# Designing a minibinder against GreA

GreA is a bacterial transcription elongation factor, and the target here comes from the Terrabacteria group. The binding site spans a helical face and a neighbouring region of strands and loops.

Target sequence: MVDDQIVLTPEGYQRIRDELHHLTAVERPEMRRRLGEAKQSAVSEDSDTSEYETAKMDQALVEGRIRELEDVIRRARVLEPDEIPANVVGLGSIVRVKDLETNETWDVRVVSSFEADPNEDRISIESPLGQAMLGKKQRTEVEVRAPGGVMKYRIVRISR

The starting binder, 93 residues long: RRRRRRRNFLFSRLINFFARYNLFSDDKEEKLFEELAQAKKKSRRRQKEILEELDEYVQGQIEDFQDAQNSNKYNIWEKAKELIERLLESIDQ

Computed backbone of the complex, before any changes:
Amino acid sequence: MVDDQIVLTPEGYQRIRDELHHLTAVERPEMRRRLGEAKQSAVSEDSDTSEYETAKMDQALVEGRIRELEDVIRRARVLEPDEIPANVVGLGSIVRVKDLETNETWDVRVVSSFEADPNEDRISIESPLGQAMLGKKQRTEVEVRAPGGVMKYRIVRISR
Amino acid sequence: RRRRRRRNFLFSRLINFFARYNLFSDDKEEKLFEELAQAKKKSRRRQKEILEELDEYVQGQIEDFQDAQNSNKYNIWEKAKELIERLLESIDQ
Repeated sequence: MVDDQIVLTPEGYQRIRDELHHLTAVERPEMRRRLGEAKQSAVSEDSDTSEYETAKMDQALVEGRIRELEDVIRRARVLEPDEIPANVVGLGSIVRVKDLETNETWDVRVVSSFEADPNEDRISIESPLGQAMLGKKQRTEVEVRAPGGVMKYRIVRISR
Repeated sequence: RRRRRRRNFLFSRLINFFARYNLFSDDKEEKLFEELAQAKKKSRRRQKEILEELDEYVQGQIEDFQDAQNSNKYNIWEKAKELIERLLESIDQ
């Protein structure tokens, strides 16, 4: 379905390709080797069938992840750097956000859910906060409706 | 008094992390988040119970996404675990 496009930053697209390459070049061959060894042991010894079943499960998980990432790449459109809006929050924006209850500030980059990563301060555009900020200008206050209450934030700065 | 203020600050950080990464996307997660969102008003004993239940759930998510080779989701849930553990340490002081 063409309406299921996934818009990724250039960095996010490359990370997904790198992950897929690692899975296909490293994890998949390793799982196939383990499965082959476990299969030989199960045929030769009565007690080793559980290792074979575990290896089959692990291979299925790796193949499933490969399939997921291949689908993401197939659906992907790479966001060009000049498409990132300068004056409103959009995909790719770096946003300094202030929690109005605690006055704590932090910086996040707004990205696709497929690139969200707290170790890189990347939040999903589809998250409640991402959705609340989307299209908003600097100095705008936004609300996030969450179970148990409403959370209030201010967009302090927008940059690329 | 200062310890209570610090605990409330840490609770707010955890709540904000869950909102940033949408960690209330299904019915079970929503119920856990509702308890977390109200935890600042609860006794220390109840706060610990809420966090321990959340910790157990988050550990399960970490294991599931590690098994699934999903490093993106794994990183999110592992960071949630780190924040929960820091708050539990604060409660036990």

Every structure and binding outcome here comes from computation, not experiment. Each variant is built on the reference, the best design so far, and compared with it. Residues belong to the binder unless marked as the target's.

## The connecting loops and helix 3

Is binding lost with F24N+Q69P? Yes, predicted binding declines sharply. In the reference, F24 rests against the target's P128, A146 and P147, while Q69 lies against target L23. The variant yields no reliable bound structure. Asparagine offers little to a nonpolar patch and proline constrains a loop, so either mutation could be responsible. The starting design remains the reference.

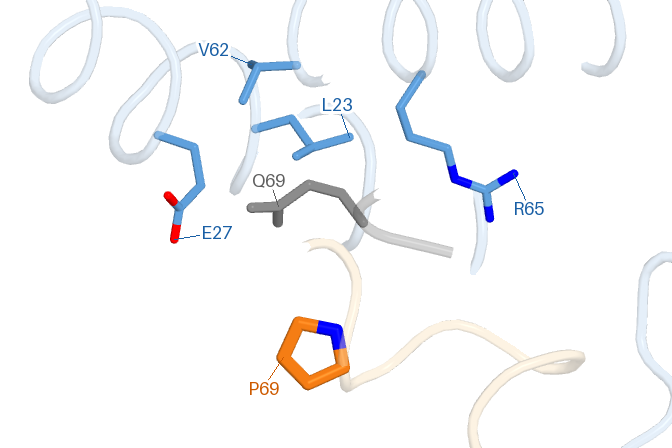
Q69P, with the variant overlaid on the earlier pose, near target L23, E27, V62 and R65; old side chains are gray, new ones orange and target residues blue. These views use one predicted model apiece and draw its polar contacts as dashes; the text counts only contacts that most of the models share.

Were the binder to carry D67R, how would it fare against the target? Likely better than the reference, by prediction. D67, in helix 3, only grazes target L61. Arginine lies against both L61 and D58 of the target and forms a salt bridge with the latter. A longer side chain of complementary charge probably suits this spot. D67R enters the reference.

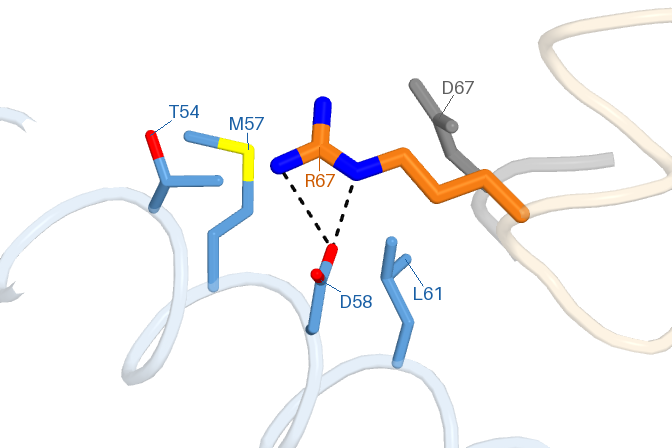
D67R beside target T54, M57, D58 and L61.

Does A68G help or hurt? It hurts predicted binding badly. A68, also in helix 3, only brushes the target's L61 and R65, and glycine still brushes L61. Yet three other contacts vanish: R20 with target I123, R67 with target L61, and Q69 with target L23. Glycine may loosen the helix that positions its neighbours, so alanine stays.

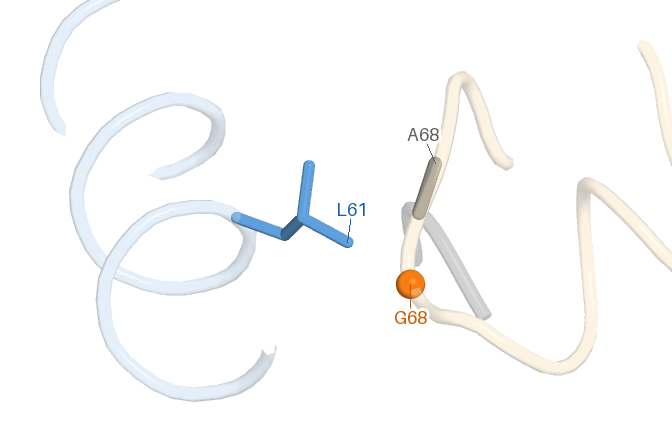
A68G beside target L61.

## Helix 4 and the flanking contacts

How does F17I+I76Y alter the way the binder recognises the target? Predicted recognition worsens greatly. F17 in helix 1 and I76 in helix 4 both press on target P118, but the variant has no dependable pose. Losing a flat ring at 17 or adding bulk at 76 could spoil the fit around this proline; the pair cannot tell us which. Neither is kept.

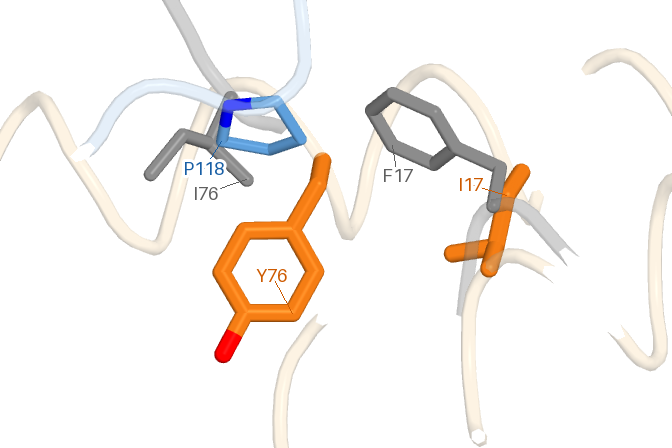
F17I+I76Y around target P118.

Assuming the A68F+N75V variant were built, would it beat the reference? Probably not; it is predicted to fall short. Both old residues make only glancing contact, whereas F68 meets the target's L23, L61, V62 and R65, and V75 meets target P118. However, R67 leaves target L61 and approaches the similarly charged target R34, while Q69 leaves target L23 and E27. The new packing may come at the expense of its neighbours, and the pair is dropped.

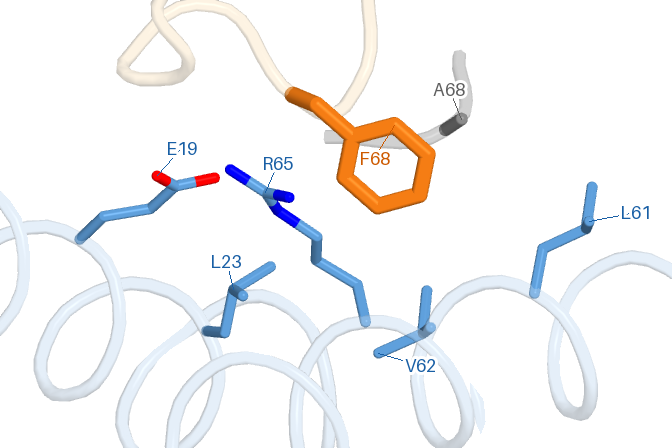
A68F, with the old binder overlaid on the new pose, among target E19, L23, L61, V62 and R65.

Is binding lost with E34A? No, predicted binding is preserved. Glutamate and alanine at this helix 2 position both touch target P147, suggesting that the carboxylate contributes little. With no clear gain, E34 stays.

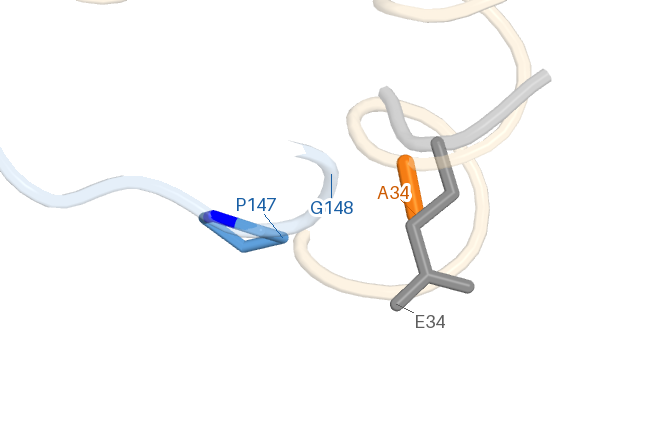
E34A near target P147 and G148.

## The loops and the rim of the site

How would a binder carrying L23E+Q69R fare? Likely better than the reference, according to the model. The binder's L23 has no consistent target contact, whereas E23 hydrogen-bonds to target S124 and touches target E126. R69 keeps glutamine's contact with target L23 and its backbone hydrogen bond to target R65. It adds packing on target V62 and a salt bridge with target E27, despite lying near the positive target R34.

Elsewhere, A19 and N75 gain hydrogen bonds to target L129 and D117 respectively, while Y21 loses one to target R122. The new charge pair plausibly helps, but neither mutation is tested alone. Both are carried forward.

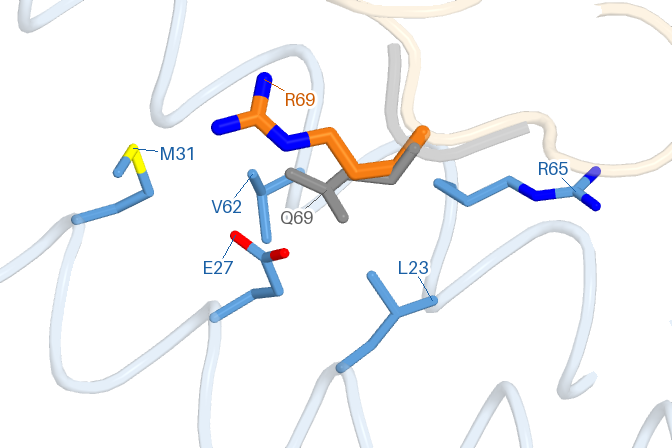
Q69R among target L23, E27, M31, V62 and R65.

Does F18I+K79S help or hurt? It hurts predicted binding. F18 in helix 1 skims target P128, while isoleucine makes no lasting contact. K79 in helix 4 lies against target P118, which serine hardly reaches. The A19 hydrogen bond to target L129 also disappears. Both smaller side chains may leave the interface less well supported, and the reference stands.

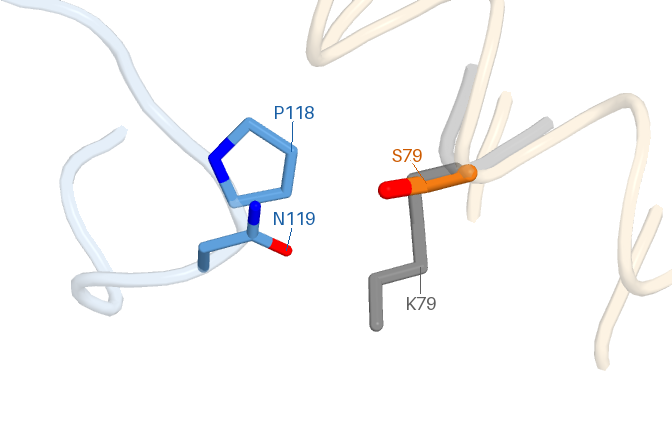
K79S near target P118 and N119.

How does A68H alter recognition of the target? Predicted recognition is essentially unchanged. Histidine turns alanine's light touch on target L61 into packing, and the salt bridge to target D58 passes from R67 to R69. Position 68 can apparently hold a larger residue, though without clear benefit, so A68 remains.

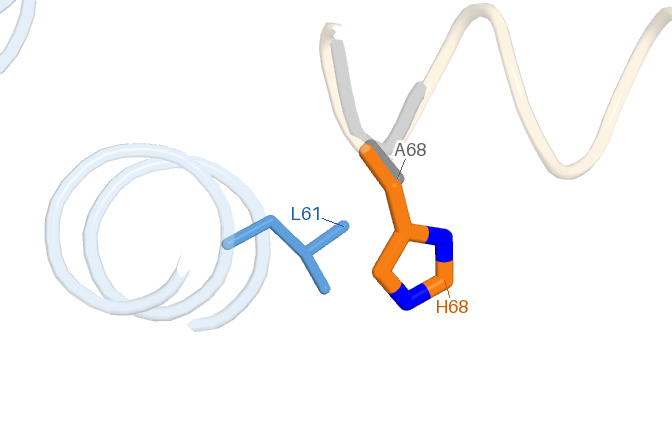
A68H beside target L61.

Would S12G+I76T, if built, beat the reference? Probably not; its predicted binding is weaker. S12 in helix 1 brushes the target's E101 and T102, and glycine loses even that. Nearby, F9 and R13 both let go of target E104. T76 still touches target P118, but with less nonpolar surface than isoleucine. A looser helix or poorer cover of the proline could explain the decline. Neither mutation is kept.

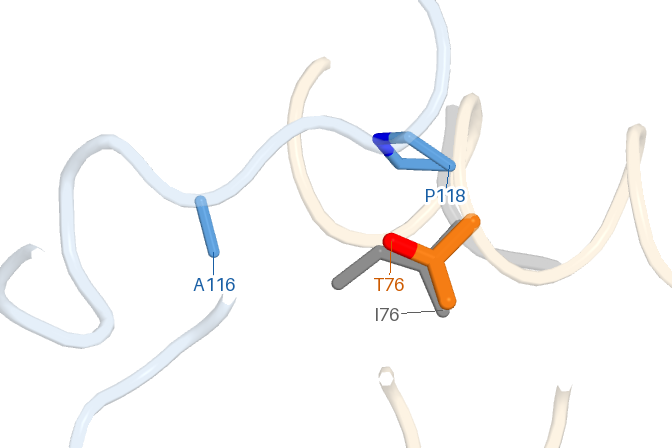
I76T near target A116 and P118.

Is binding lost with R69L? Yes, predicted binding falls steeply. R69 combines packing on the target's L23 and V62 with a salt bridge to target E27, while the leucine variant gives no trustworthy pose. Since glutamine also supports a modelled complex, charge is unlikely to be the whole explanation. This loop position seems to prefer a long, flexible side chain with a polar tip. R69 stays.

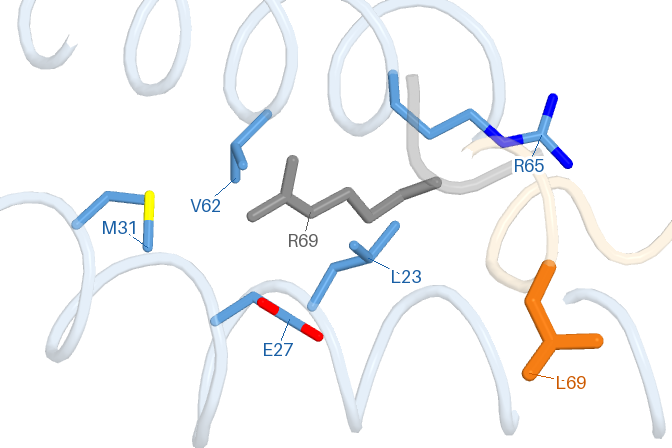
R69L, with the variant overlaid on the earlier pose, near target L23, E27, M31, V62 and R65.

## Helix 1 and the contacts around target P147

Were the binder to carry N16T+R20M, how would it compare? It is expected to bind better than the reference. In helix 1, T16 keeps asparagine's hydrogen bonds to the target's D99 and Y153, and adds packing on target W106 and Y153. M20 keeps arginine's contacts with target W106 and L129 and its backbone hydrogen bond to target S127, while also reaching target I123.

Y21 regains its hydrogen bond to the backbone of target R122, although E23 loses its bond to target S124. This largely hydrophobic patch probably welcomes threonine's methyl group and methionine's uncharged chain, but their contributions cannot be separated. Both join the reference.

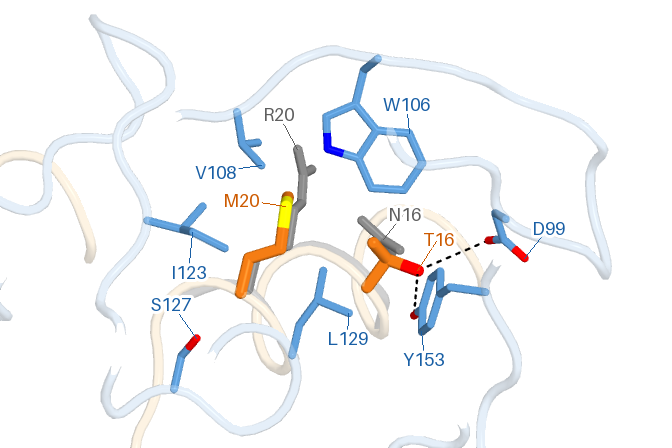
N16T+R20M among target D99, W106, V108, I123, S127, L129 and Y153.

Does E34D+K79R help or hurt? Neither, as far as the prediction shows. The shorter D34 keeps target P147 but loses target G148. R79 retains lysine's packing on target P118 and adds a hydrogen bond to target N119, while Y21 loses its bond to target R122. Gains and losses may cancel, and the pair is not adopted.

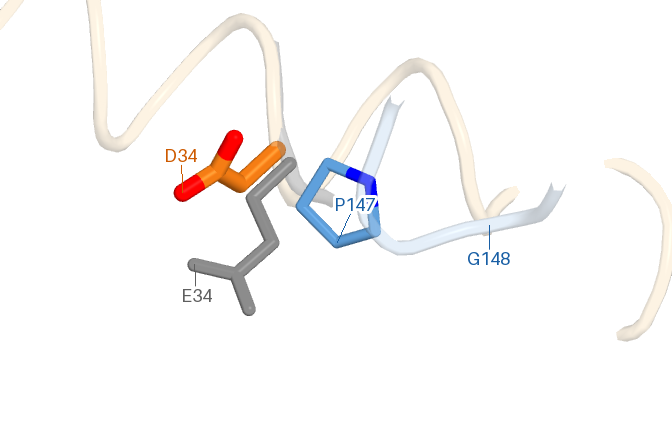
E34D near target P147 and G148.

How does F9L+Q66E alter recognition of the target? Modelled recognition stays about the same. L9 in helix 1 touches the target's T102 and E104 just as phenylalanine does, so an aromatic ring seems unnecessary. Neither glutamine nor glutamate at 66, in helix 3, holds a target contact. The reference is unchanged.

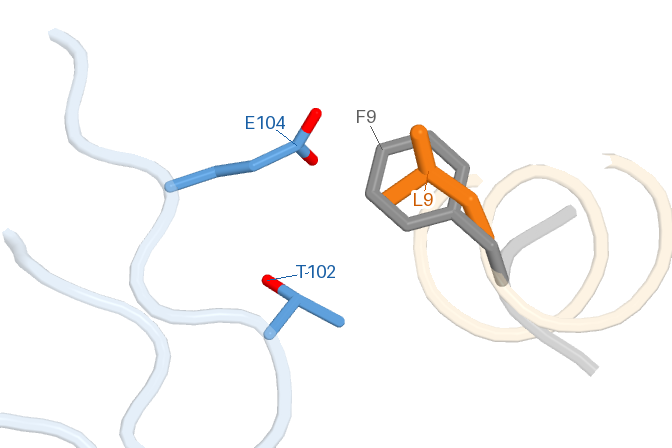
F9L beside target T102 and E104.

Assuming the E30D variant were built, would it outdo the reference? Probably not; the two are predicted to be even. Both acids rest against target P147 from helix 2, so this contact appears to tolerate a slightly shorter chain. E30 is retained.

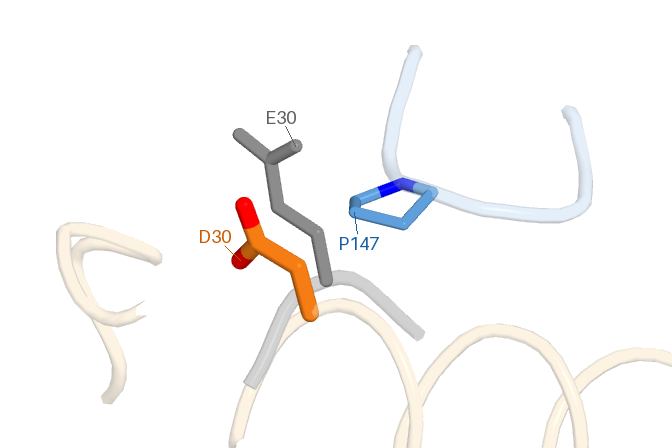
E30D beside target P147.

Is binding lost with I15L+S25Y? No, it is predicted to hold. I15 in helix 1 sits against target M151, which leucine only skims. In the following loop, S25 has no regular contact, whereas Y25 settles on the target's P128 and P147 as F24 loses both. One aromatic ring seems simply to replace another, and the pair is not kept.

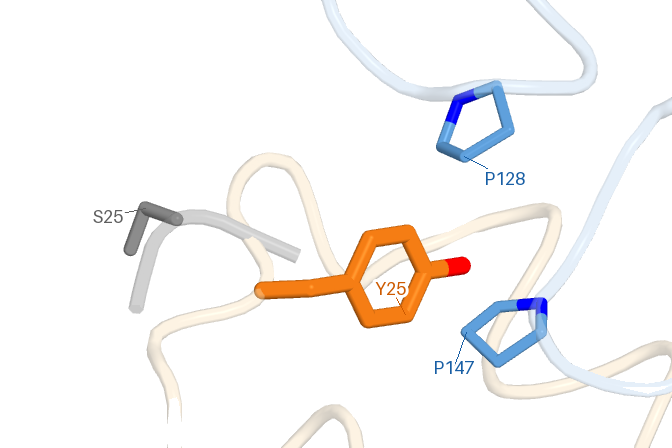
S25Y near target P128 and P147.

## The whole interface

The best design carries N16T+R20M+L23E+D67R+Q69R. Its modelled interface is confident, and it is predicted to bind far better than the start.

Its sequence: RRRRRRRNFLFSRLITFFAMYNEFSDDKEEKLFEELAQAKKKSRRRQKEILEELDEYVQGQIEDFQRARNSNKYNIWEKAKELIERLLESIDQ

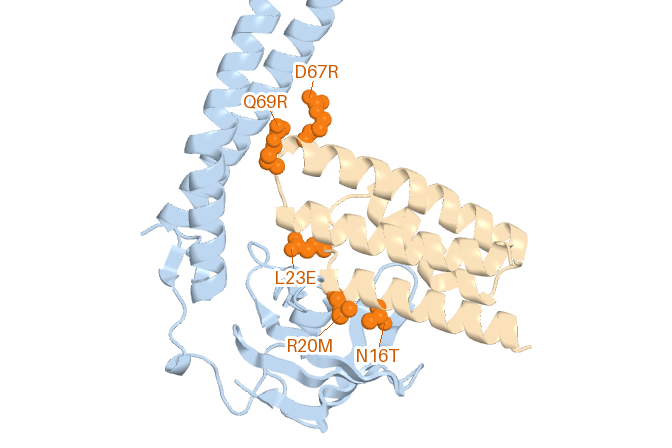
The final complex, with the target pale blue, the binder pale orange and side chains that differ from the start as orange spheres.

On the target's helical face, the predictions favor long, positive side chains at 67 and 69. R69 reaches target L23, V62 and E27. R67 rests on target L61, although its salt bridge to target D58 is absent from the final model. Alanine suffices between them.

Against the strands and nearby loops, the predictions favor a small hydrogen-bonding residue at 16 for target D99 and Y153, together with a flexible hydrophobe at 20 for target W106, I123 and L129. Y21 and R13 supply polar links to target R122 and E104. The target's prolines appear to want nonpolar cover: F17, Y21, I76 and the long chain of K79 around P118, and an aromatic ring such as F24 over P128 and P147. Positions 9, 30, 34 and 66 tolerate the replacements tried.

The predictions argue most directly against glycine at 68 and leucine at 69. Paired mutations also suggest caution with proline at 69, glycine at 12, phenylalanine at 68, and changes that strip or crowd the cover on the target's prolines. An extra contact may be worth little if it displaces one the binder already makes.